Fitting a nanobody to a PqqD family chaperone

Let's begin with a phenylalanine. It sits on a loop of our target, the HPr-rel-A system PqqD family peptide chaperone from Oxalobacteraceae, between a helix and a short strand that leads into the C-terminal tail.

Here is the target: MSKPMIWHIISPLSLHMRVWGNEAVAYDALSGNTHLLSLAAAQVLAKIREAPAHAASLAQVLTDLAPGESIDESHAKLEAILAELAGIFLITPAAP

And here is the nanobody we start from: QVQLVESGGGLVQAGGSLRLSCAASGSISSAIFTGWYRQAPGKQRELVAAIGSNGRTAYADSVKGRFTLSRDNAKNTVYLQMNSLKPEDTAVYYCNVLSRRQYWGQGTQVTVSS

Every structure and binding effect here is computed rather than measured, and could be mistaken. Numbering runs sequentially along each chain and follows no antibody scheme.

Our phenylalanine is the target's F89, and the binder's F33, A50 and A58 gather around it. Along the target helix, binder I32 rests on A83 and A86, while binder R100 pairs with E79. Binder L98 meets the target's W7 and P93, and binder Q102 and W104 follow the strand into the tail. Each step makes one or two replacements in the best design so far, which we'll call the parent.

Step 1. We start in CDR2 with Y59I, replacing a tyrosine that only grazes the target's L30 and S31. With Y59I, the binder is expected to bind about as tightly as before, so the parent stays. The isoleucine finds no lasting contact, and presumably the ring had little to contribute.

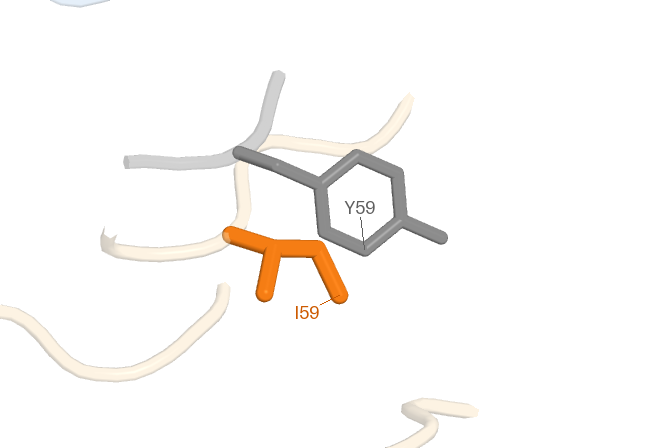
Y59I, with no target residue near enough to draw; close-ups show old side chains in gray, new ones in orange and target residues in blue. Here and below, any dashes link polar atoms that lie close in one sampled model; the text follows the consensus of the predictions, so the two can differ.

Step 2. Y59M puts a flexible side chain in place of that same ring beside target L30 and S31. The variant is predicted to bind about as strongly as the parent, which we keep. Methionine just brushes L30, probably too lightly to matter.

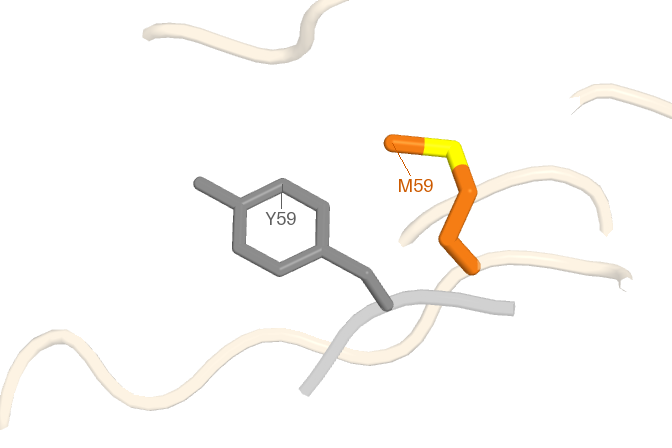
Y59M, with no target residue close enough to show.

Step 3. Over in CDR3, L98D replaces the leucine lying against the target's W7 and P93. So here's the deal: this variant is predicted to bind worse, and we leave it. No reliable pose emerges, but a charged carboxylate is plausibly a poor partner for two largely nonpolar rings.

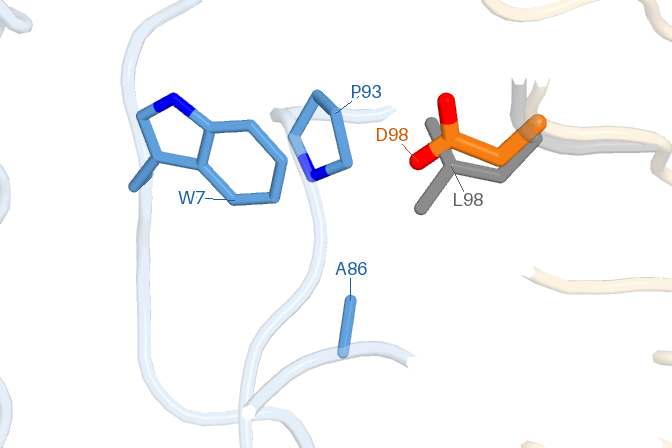
L98D laid onto the parent's pose, with target W7, A86 and P93.

Step 4. Y59H offers a smaller polar ring where tyrosine skims target L30 and S31. The variant is modelled as much the same as the parent in binding, and isn't adopted. Histidine grazes L30, and elsewhere binder F33 gains contact with target T92, with no evident benefit. Position 59 looks peripheral.

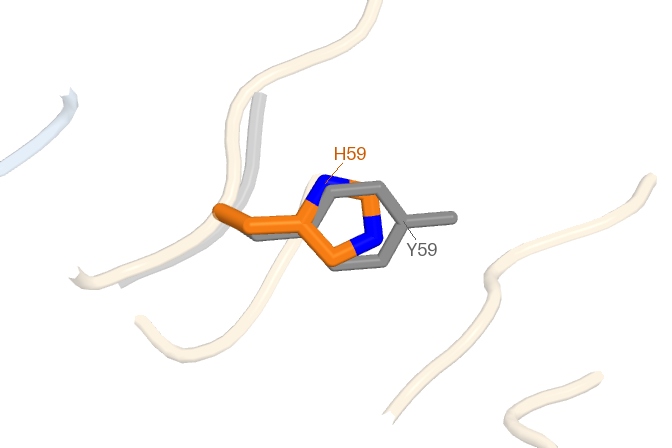
Y59H, with no target residue within drawing range.

Step 5. I32M/I51W changes the CDR1 isoleucine on target A83 and A86, along with a CDR2 isoleucine that scarcely reaches F89. With this pair, the binder is expected to bind less tightly, so the parent stands. Its placement is uncertain. Methionine may fit the helix less neatly, or tryptophan may crowd CDR2, and we can't separate the two.

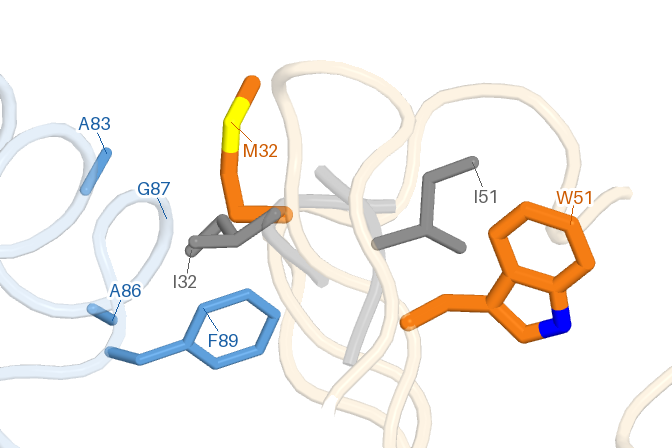
I32M/I51W, with target A83, A86, G87 and F89.

Step 6. R101D reverses the charge of a CDR3 residue that hydrogen-bonds to target S2. Computed binding comes out about level with the parent's, so we keep the arginine. Aspartate only brushes target M5, and binder Q102 loses its hydrogen bond to the backbone of target A94. Perhaps these bonds near the target's chain ends are worth little because water can replace them.

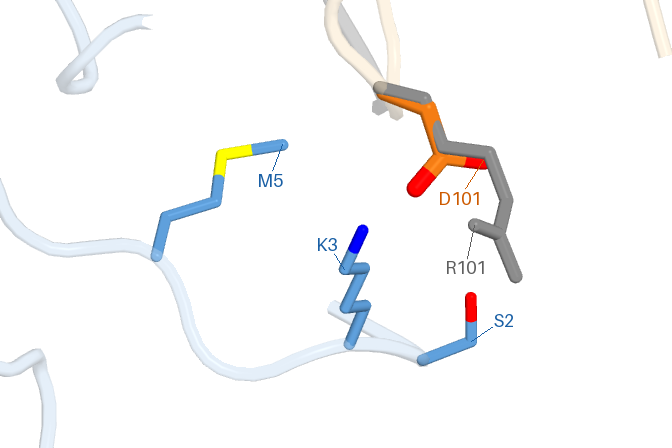
R101D, with target S2, K3 and M5.

Step 7. F33T, in CDR1, exchanges a ring resting on target F89 for a small, branched side chain. Here the prediction is that the variant binds better, and it becomes the parent. Threonine still lies against F89, so the contacts alone don't explain the gain. One reading is that less bulk lets the target's ring settle more comfortably.

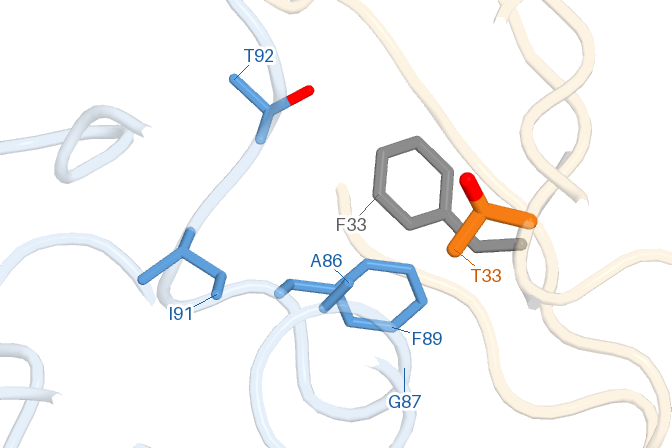
F33T, with target A86, G87, F89, I91 and T92.

Step 8. L98V/Q102K alters two CDR3 residues: the leucine on target W7 and P93, and a glutamine that touches P93 and hydrogen-bonds to the A94 backbone. This variant is predicted to be a far weaker binder than the parent, and we drop it. There is no trustworthy pose to inspect. Valine may fall short of the rings, lysine may forfeit the backbone bond, or both.

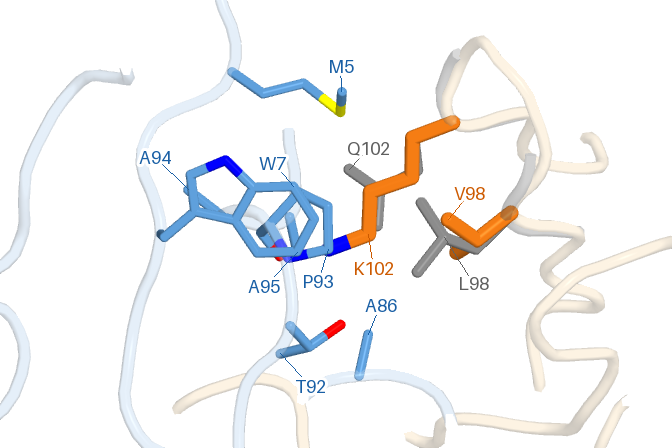
L98V/Q102K laid onto the parent's pose, with target residues including W7, P93 and A94.

Step 9. A50L enlarges a CDR2 alanine whose methyl group touches target F89. With A50L, the binder is expected to bind far more tightly, and we carry it forward alongside F33T. The partner is still F89. Leucine probably fills space that alanine leaves open, shielding more of the ring from water.

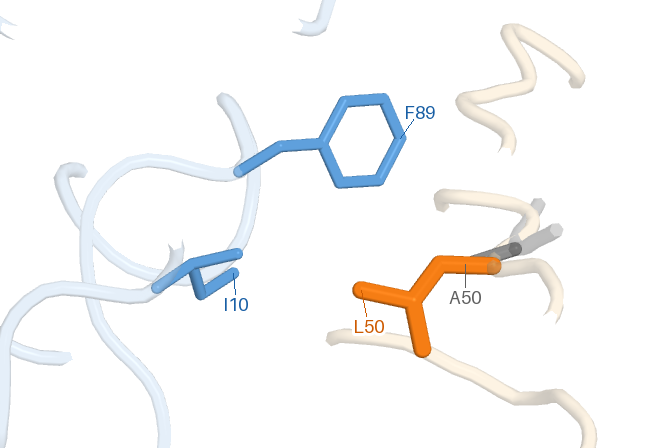
A50L, with target I10 and F89.

Step 10. I32T brings a hydroxyl to the position facing target A83 and A86. When we turn to predicted binding, the variant holds less strongly than the parent, so isoleucine stays. Threonine touches both alanines too, but being smaller and more polar, it likely covers their methyl groups less well.

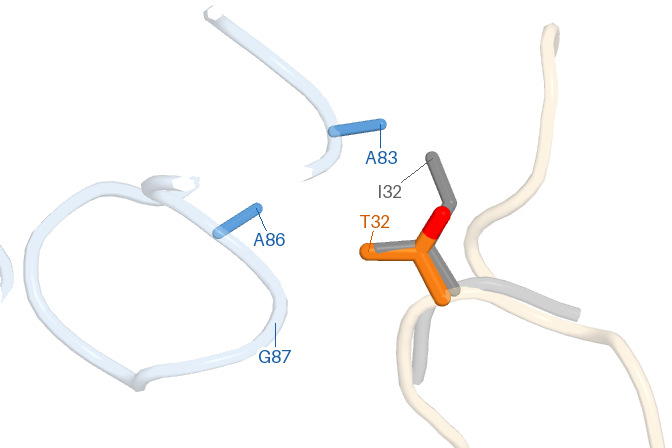
I32T, with target A83, A86 and G87.

Step 11. I32V/Y59W shortens the isoleucine on target A83 and A86 and enlarges the tyrosine skirting L30. The story here is worse predicted binding, and we keep neither replacement. Valine retains both alanines, while tryptophan makes no consistent contact. Given the earlier tolerance at 59, we might suspect the carbon lost at 32, though neither change is tested alone.

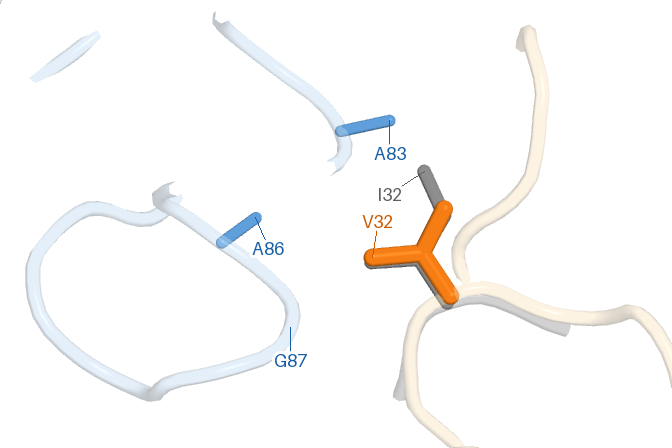
The I32V replacement, with target A83, A86 and G87.

Step 12. G52S/A58H builds up two CDR2 residues, a glycine hardly touching target F89 and an alanine lying against it. The variant is modelled as a stronger binder than the parent, and takes its place. Serine now sits against F89, and histidine spans F89 and target I10. Fuller enclosure of the ring may explain the gain, but the credit belongs to the pair.

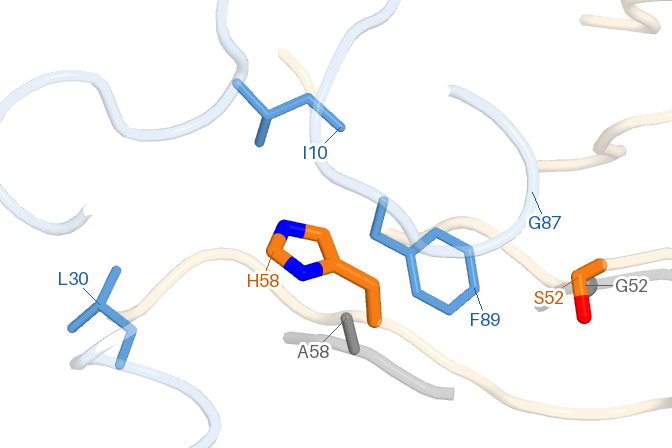
G52S/A58H, with target I10, L30, G87 and F89.

Step 13. T33R puts a long, charged side chain where threonine meets target F89. With T33R, the binder is expected to bind far less tightly, so threonine remains. Arginine hydrogen-bonds to target T92 but gives up F89. That bond apparently can't repay the lost packing or the cost of accommodating so much bulk and charge.

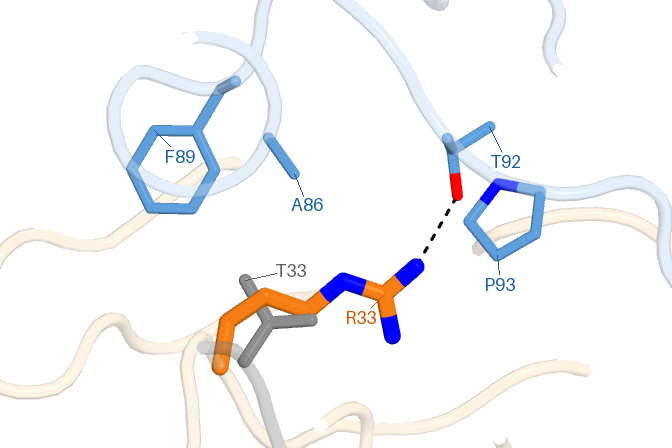
T33R, with target A86, F89, T92 and P93.

Step 14. I32Q/S52Y replaces the isoleucine on target A83 and A86 and the serine against F89. Computed binding is far weaker than the parent's, and we set the pair aside. Without a dependable pose, we can only suggest that glutamine is too polar for the alanines, or tyrosine too large for the space beside F89.

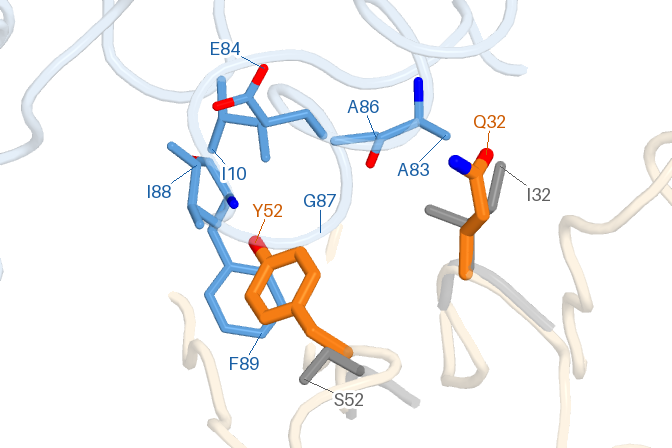
I32Q/S52Y laid onto the parent's pose, with target residues including A83, A86 and F89.

Step 15. S52K/R100M changes that serine on target F89, plus the CDR3 arginine that forms a salt bridge with E79. So what's the deal with this one? It is predicted to bind far worse, and the parent stays. The pose is unresolved. Methionine cannot form the salt bridge, and lysine may push a charge against F89, so either could be responsible.

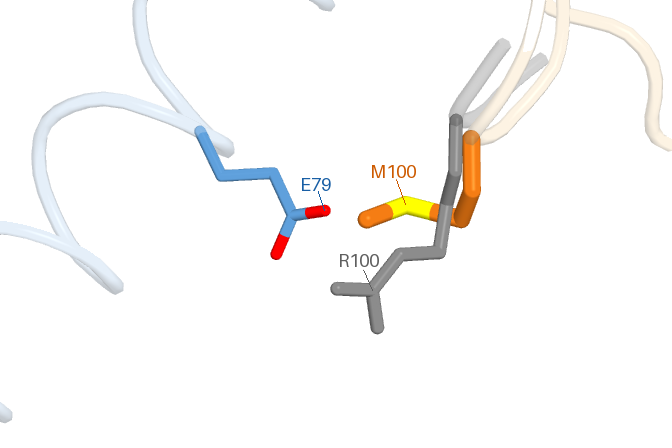
The R100M replacement laid onto the parent's pose, with target E79.

Step 16. L98Y places an aromatic ring where leucine meets target W7 and P93. The variant is predicted to be a weaker binder than the parent, so we keep leucine. Tyrosine retains both partners and adds target M5 and A86, so its contacts don't account for the loss. Its larger, hydroxyl-bearing ring may strain the fit.

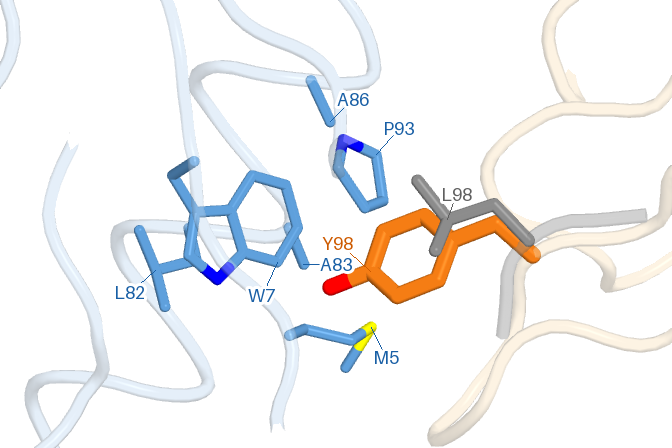
L98Y, with target M5, W7, L82, A83, A86 and P93.

Our best design is therefore the one from step 12, carrying F33T/A50L/G52S/A58H. It is predicted to bind far better than the starting nanobody, and its interface is modelled with confidence.

Here is its sequence: QVQLVESGGGLVQAGGSLRLSCAASGSISSAITTGWYRQAPGKQRELVALISSNGRTHYADSVKGRFTLSRDNAKNTVYLQMNSLKPEDTAVYYCNVLSRRQYWGQGTQVTVSS

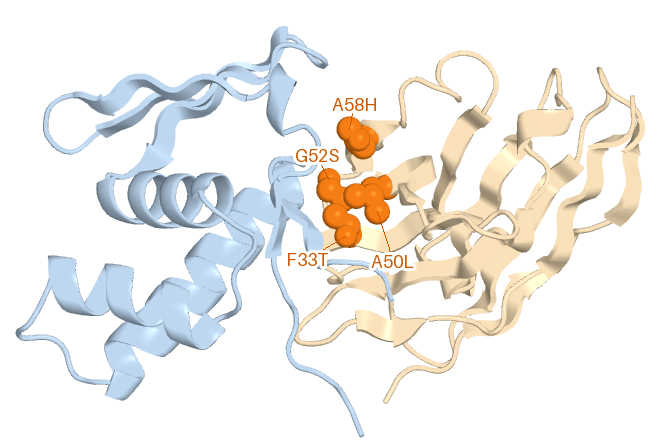
The whole final complex, with the target in pale blue, the binder in pale orange and side chains changed from the start as orange spheres.

So what does this target want? The predictions favor a close-fitting collar around its F89. On the binder, that means a compact threonine at 33, a nonpolar leucine at 50, and serine 52 together with histidine 58, which also reaches target I10. Binder R56 lies against the ring as well.

Beyond that collar, they favor keeping binder I32 on the helix alanines and L98 on target W7 and P93, both medium-sized aliphatic side chains. The best model also retains binder R100 paired with target E79, and binder Q102 bonded to the target's A94 backbone, although neither is tested alone. The framework takes part too, with Y37 hydrogen-bonding to target T92, and R45 and W104 lying along the tail at A95 and P96.

The predictions discourage charge or aromatic bulk at binder positions 33 and 98, and a smaller, polar residue at 32. Less certainly, since the evidence comes from paired replacements, they argue against long or bulky side chains at 52. Positions 59 and 101 make little predicted difference when replaced singly, so the place to spend effort is the fit around the target's F89.